# Substitutions in a minibinder against the PUA domain of ribosomal RNA large subunit methyltransferase I

The starting design is a 91-residue minibinder that rests its second and third helices against the PUA domain of ribosomal RNA large subunit methyltransferase I from Escherichia coli O157:H7.

Target sequence: SVRLVLAKGREKSLLRRHPWVFSGAVARMEGKASLGETIDIVDHQGKWLARGAYSPASQIRARVWTFDPSESIDIAFFSR

Starting design: LSKKEQKLIARIFKRPLKVLIKFYKENEDDIEGYDPEVLEALQGILFSDNDSETEEQLAQNVSDFMDILDYVYSKSSPKAQKKLLKSLKSL

Folding the sequences together gives this model.
Amino acid sequence: SVRLVLAKGREKSLLRRHPWVFSGAVARMEGKASLGETIDIVDHQGKWLARGAYSPASQIRARVWTFDPSESIDIAFFSR
Amino acid sequence: LSKKEQKLIARIFKRPLKVLIKFYKENEDDIEGYDPEVLEALQGILFSDNDSETEEQLAQNVSDFMDILDYVYSKSSPKAQKKLLKSLKSL
């Protein structure tokens, strides 16, 4: 799946359960995603932090919808 | 929107954006979960060198501002909420 990799030290907001990843916190993206697609958010070492919706043109680059790695897009889709 | 209208909206939009930036800087003690990255994001919107940005990007910047404003408001104490609204009304 697509991974949004945070710069070193930028994981602190997510560790406090802040629901957004700002564009300035992103070191790189592994894979390609379109607006609204679900992506995984990882720290600079690849440790999984969260899963969220991707917004390539937004300063709020990703909006977290789960901090639980067992939750899948099927659960989020069903909840709609 | 025409290019002229887009530039006008972008210029007018900077006023409330600057109010929110100043508010965030000055009211840290009254904002739950204060995060310097919020300030960084607001400044990124403000200092964009894309004055000739597409209509889509301008709309995204306004949407981002509104989302961040709502978030900051929801994390502000009632006293700080009133202060923010008063500052915005004075524009």
């Amino acid at each position: 799946s697509v991974r949004l990799v945070l710069a070193k030290g930028r994981e602190k907001s997510l560790l406090r359960r802040h629901p957004w990843v700002f564009s300035g916190a992103v070191a790189r993206m592994e894979g390609k995603a379109s607006l609204g697609e679900t992506i995984d958010i990882v720290d600079h070492q690849g440790k999984w932090l969260a899963r969220g919706a991707y917004s390539p043109a937004s300063q709020i680059r990703a909006r977290v919808w789960t901090f639980d790695p067992s939750e899948s897009i099927d659960i989020a889709f069903f909840s709609r | 929107l025409s290019k002229k209208e887009q530039k006008l909206i972008a210029r007018i939009f900077k006023r409330p954006l600057k109010v929110l930036i100043k508010f965030y800087k000055e009211n840290e003690d009254d904002i739950e979960g204060y995060d310097p990255e919020v300030l960084e994001a607001l400044q990124g919107i403000l200092f964009s060198d894309n004055d000739s940005e597409t209509e889509e990007q301008l709309a995204q910047n306004v949407s981002d501002f509104m989302d961040i404003l709502d978030y900051v408001y929801s994390k502000s104490s009632p006293k700080a909420q009133k202060k923010l609204l008063k500052s915005l009304k004075s524009l």

Binder helix 2 and the preceding loop cover target Phe22 and bring acidic side chains to target Arg10 and Arg16. Helix 3 runs from the target's Ala57–Gln59 loop past its Arg63, placing binder Tyr71 against target His18, Pro19 and Trp20.

All structures and changes in binding are computed predictions, untested by experiment. Each trial modifies, and is compared with, the best design so far, called the template.

## The aromatic patch and its flanking arginines

Trial 1 makes A41Q in helix 2, where the alanine lies against target Phe22. Predicted binding is much weaker, and no reliable complex emerges. The space beside the ring is probably too tight for glutamine.

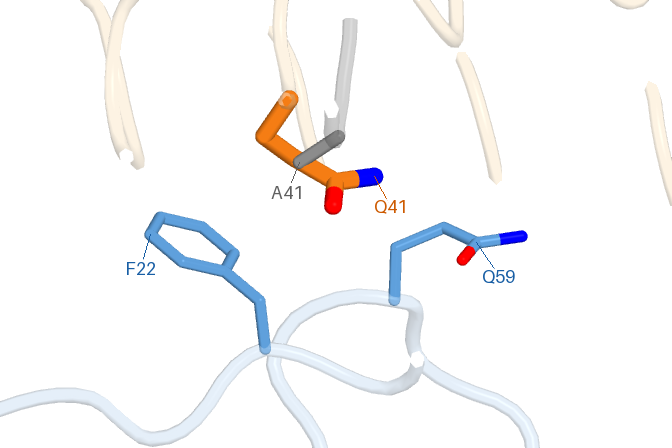
Binder A41Q near target Phe22 and Gln59, with the old side chain gray, the new one orange and target residues blue. The close-ups each come from a single predicted structure, whose polar contacts are dashed; the text goes by what most predictions agree on, which may be fewer bonds.

Trial 2 combines Q60K and I68Q in helix 3, where the glutamine touches target Ala57 and Ser58 and the isoleucine meets target Trp20. The result is a large predicted loss, with the binder's placement uncertain. A polar group against the tryptophan may be costly, but the added lysine could also contribute.

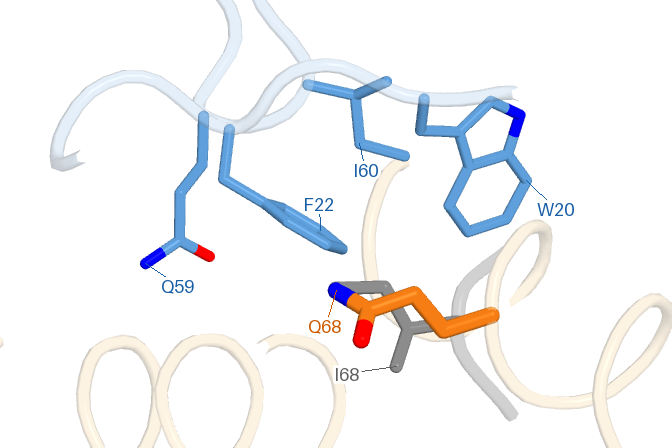
Binder I68Q with target Trp20, Phe22, Gln59 and Ile60.

In trial 3, D67M replaces a helix 3 aspartate that touches target Trp20 and forms a salt bridge with target Arg63. Predicted binding is weaker. Methionine contacts target Trp20, Ile60 and Arg63, while binder Ile68 loses touch with the tryptophan. The new nonpolar contact apparently does not repay the loss of the charge pair.

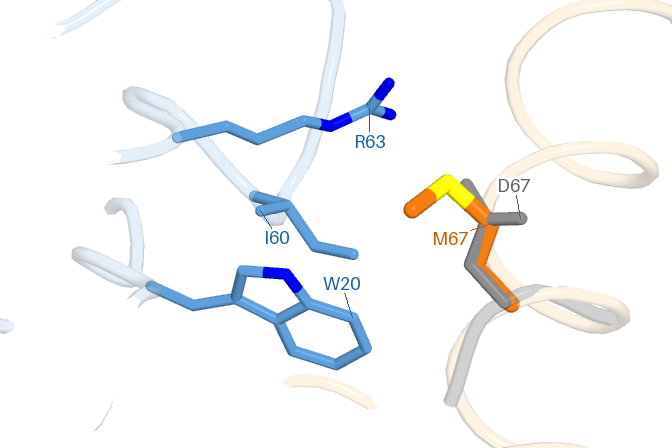
Binder D67M with target Trp20, Ile60 and Arg63.

Trial 4, E40D, shortens a helix 2 glutamate that pairs with target Arg10. This brings a predicted loss. Aspartate keeps the charge but hardly reaches the arginine, suggesting that the salt bridge needs glutamate's extra methylene.

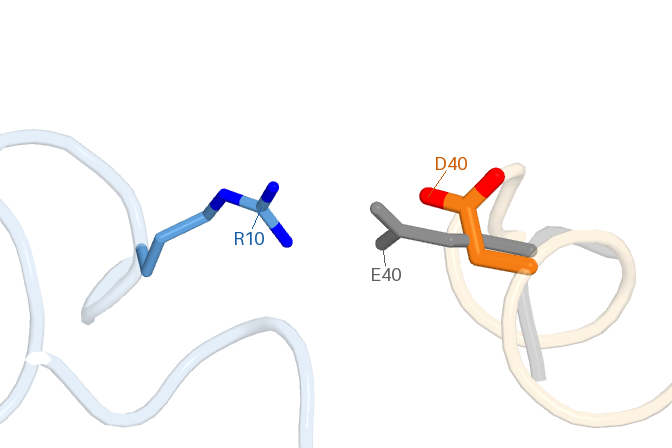
Binder E40D beside target Arg10.

## The target's Ser58 loop and Arg16 edge

Trial 5 introduces Q60H at the binder glutamine lying against target Ala57 and Ser58. Binding is predicted to weaken. Histidine retains only the Ala57 contact, perhaps because its rigid ring follows the loop less closely.

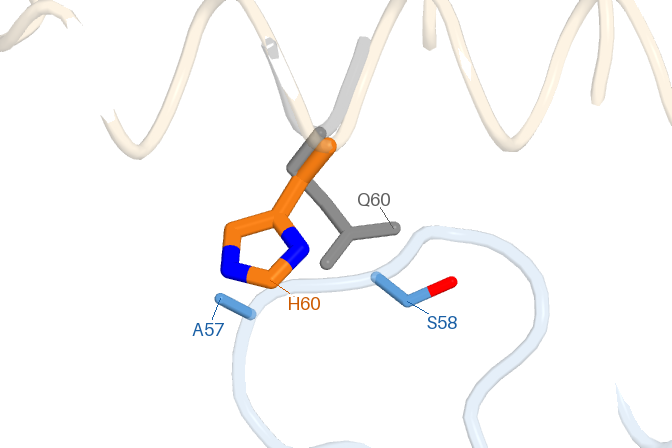
Binder Q60H with target Ala57 and Ser58.

Trial 6 pairs D35E with A41I. Binder Asp35, in the loop before helix 2, has a hydrogen bond to target Ser13 and a salt bridge to target Arg16; binder Ala41 sits on target Phe22. A large predicted loss follows. Glutamate keeps both polar links and adds contact with target His18, and isoleucine touches target Phe22 and Gln59, but binder Gln57 loses its hydrogen bond to the backbone of target Ala57. The bulkier isoleucine may displace the binder, although this trial does not separate the substitutions.

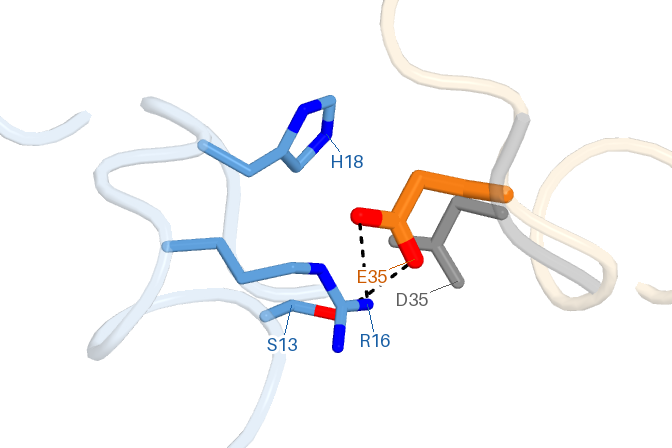
Binder D35E with target Ser13, Arg16 and His18.

Trial 7 tests D64T in helix 3. The aspartate nestles against target Ser58, hydrogen bonding to it and to the backbone of target Gln59. Predicted binding is far weaker, and the model finds no dependable arrangement. Threonine, neutral and branched, probably cannot reproduce the carboxylate's hold on the loop.

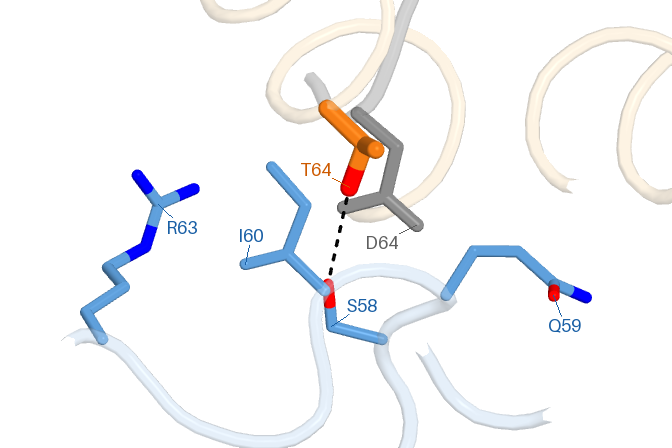
Binder D64T with target Ser58, Gln59, Ile60 and Arg63.

In trial 8, E40Y and D64Y replace the binder acids that engage target Arg10 and the Ser58–Gln59 segment, respectively. The predicted loss is large, leaving no trustworthy contacts to inspect. Removing two polar anchors is a plausible cause, with the share of each unknown.

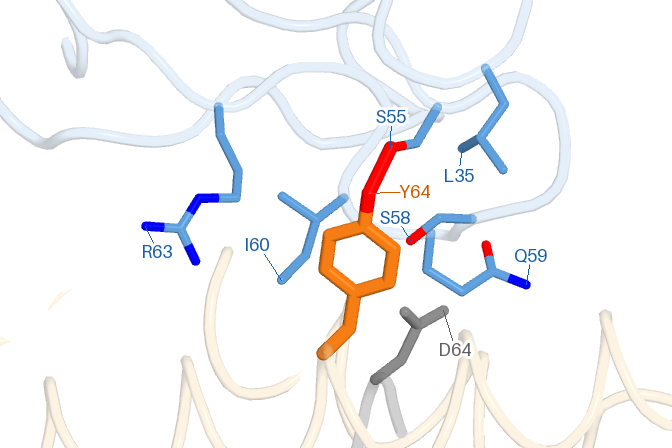
Binder D64Y with target Leu35, Ser55, Ser58, Gln59, Ile60 and Arg63.

Trial 9 makes D64W alone, at the aspartate bonded to target Ser58 and Gln59. Predicted binding falls sharply, and the binder cannot be placed reliably. An indole cannot accept hydrogen bonds as a carboxylate does, and it may also crowd the loop.

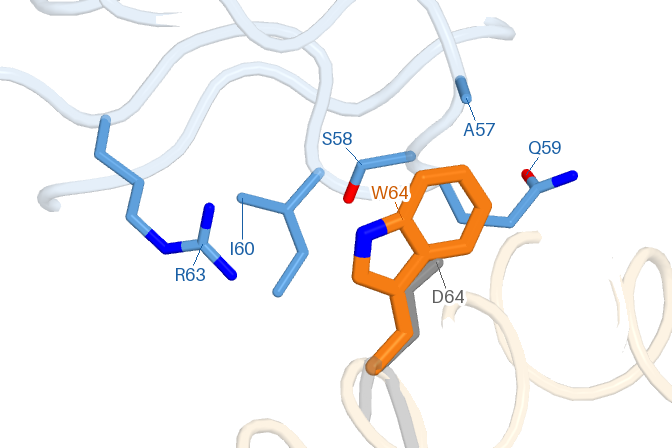
Binder D64W, laid onto the earlier design's pose, with target Ala57, Ser58, Gln59, Ile60 and Arg63.

Trial 10, Q60V, returns to the glutamine beside target Ala57 and Ser58. Predicted binding is essentially unchanged, and the starting design remains the template. Valine touches both residues, so fit seems to matter more here than the amide group.

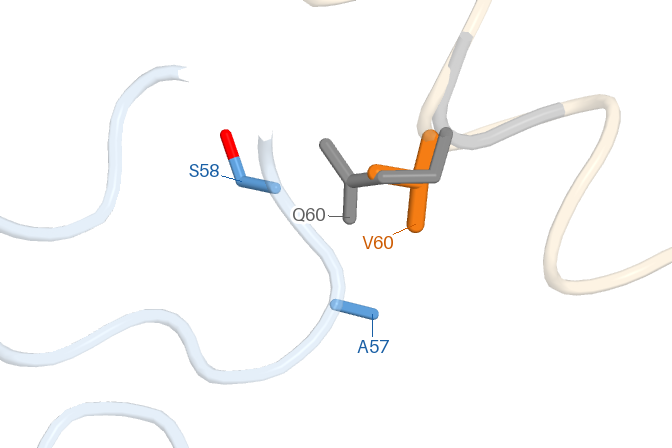
Binder Q60V with target Ala57 and Ser58.

## Binder helix 2 and the surrounding polar contacts

Trial 11 makes V38M at a helix 2 valine resting on target Phe22. The outcome is a predicted gain, and this variant becomes the template. Methionine has the same partner, so the contacts alone do not explain the gain. Its longer, flexible side chain may mold better to the aromatic surface.

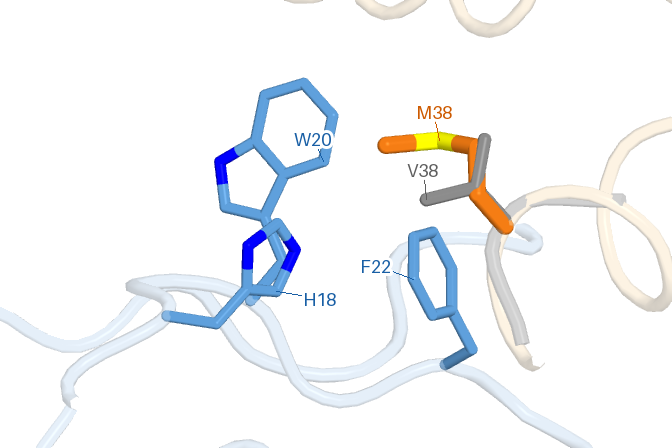
Binder V38M with target His18, Trp20 and Phe22.

In trial 12, E37D shortens a helix 2 glutamate that touches target Phe22 and Arg10 and forms a salt bridge with the latter. Predicted binding stays about level, and the template is kept. Aspartate preserves the bridge and the ring contact and adds a hydrogen bond to target Ser13, while binder Met38 reaches target Trp20. Either acid evidently spans the distance to the arginine from here.

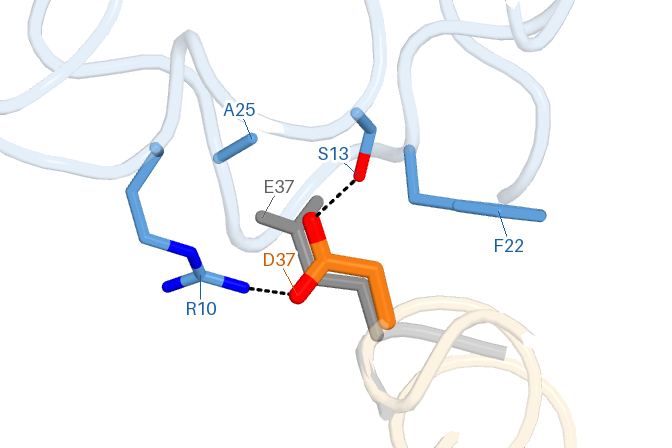
Binder E37D with target Arg10, Ser13, Phe22 and Ala25.

Trial 13 combines D35I and D64N. The first aspartate engages target Ser13 and Arg16, the second target Ser58 and the Gln59 backbone. Binding is predicted to be much weaker. Isoleucine touches only target His18. Asparagine hydrogen bonds to target Ser58 and Arg63 and touches target Ile60, but lacks the backbone bond. Elsewhere, binder Gln60 leaves target Ala57 and binder Asp67 picks up target Trp20. Losing two negative charges near a basic surface probably hurts, though neither substitution can be singled out.

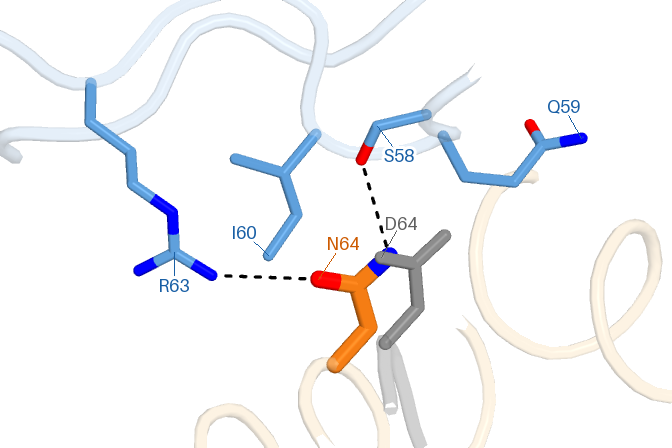
Binder D64N with target Ser58, Gln59, Ile60 and Arg63.

Trial 14, G44A, adds a methyl group to a helix 2 glycine that only grazes target Gln59. Predicted binding is stronger, and G44A joins V38M in the template. Alanine's contact is just as marginal and offers no explanation. Its greater helix propensity may steady this part of the binder.

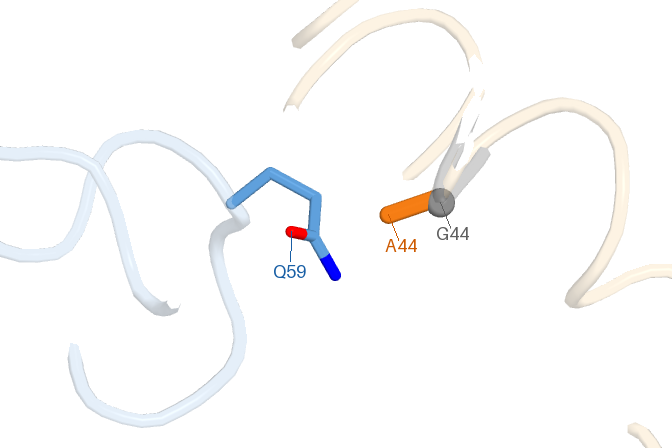
Binder G44A beside target Gln59.

Trial 15 applies D64Y alone to the aspartate that holds target Ser58 and the Gln59 backbone. A large predicted loss results, with no credible bound structure. Tyrosine is thus disfavored even with binder Glu40 intact, probably because it too removes the carboxylate.

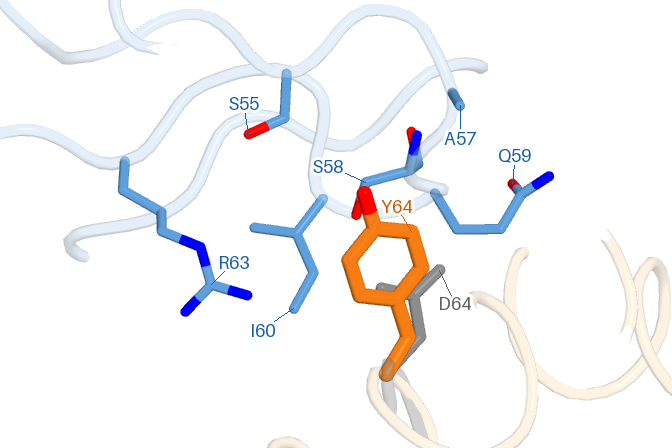
Binder D64Y, laid onto the earlier design's pose, with target Ser55, Ala57, Ser58, Gln59, Ile60 and Arg63.

Trial 16 pairs D35E with E37D. Binder Asp35 contacts target Ser13, Arg16 and His18, and binder Glu37 contacts target Arg10 and Phe22. Together they give a predicted gain, and both are carried forward. The new acids retain these partners and both salt bridges. Binder Glu35 now lies against target Ser13 as well as hydrogen bonding to it, while binder Ile68 loses target Trp20.

The exchanged lengths may suit this edge better. E37D was neutral on an earlier template, hinting at a role for D35E or the combination, but D35E is never tested alone. Its acceptance here also makes A41I the likelier cause of the predicted loss in trial 6.

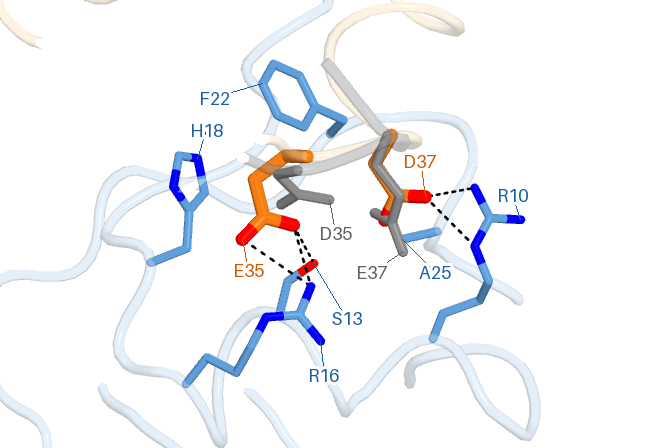
Binder E37D and D35E with target Arg10, Ser13, Arg16, His18, Phe22 and Ala25.

## The interface as a whole

The best design carries D35E, E37D, V38M and G44A. Its predicted binding is much stronger than that of the starting design, and its interface is modelled with confidence.

Final design: LSKKEQKLIARIFKRPLKVLIKFYKENEDDIEGYEPDMLEALQAILFSDNDSETEEQLAQNVSDFMDILDYVYSKSSPKAQKKLLKSLKSL

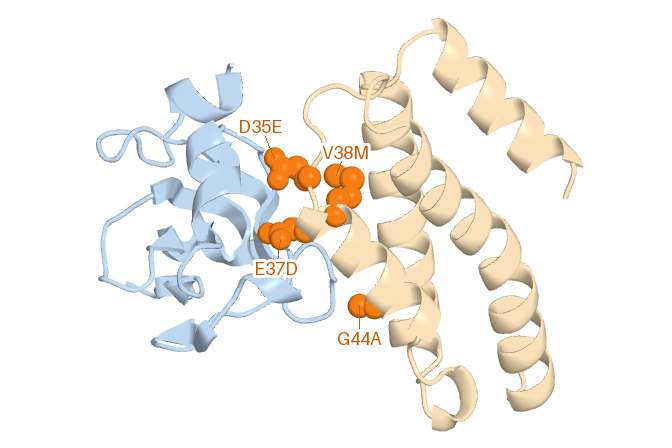
The whole final complex, with the target pale blue, the binder pale orange and side chains that differ from the start as orange spheres.

The predictions favor a binder that covers target Trp20 and Phe22 with nonpolar side chains and surrounds them with acids. On the binder, that means methionine at 38 and a small alanine at 41, with alanine preferred to glycine at 44. Binder Ile45, Gln57 and Tyr71 also contact the target in the final model, but are never varied.

The most consistent predicted preference is for binder Asp64, which bonds to target Ser58 and the Gln59 backbone. The other favored binder acids each meet a target arginine: Glu35 with Arg16, Asp37 and Glu40 with Arg10, and Asp67 with Arg63. Binder position 37 accepts either acid, and position 60 accepts glutamine or valine.

The predictions argue against replacing binder Asp64, enlarging Ala41, shortening Glu40, placing histidine at 60 or trading a salt bridge for nonpolar contact.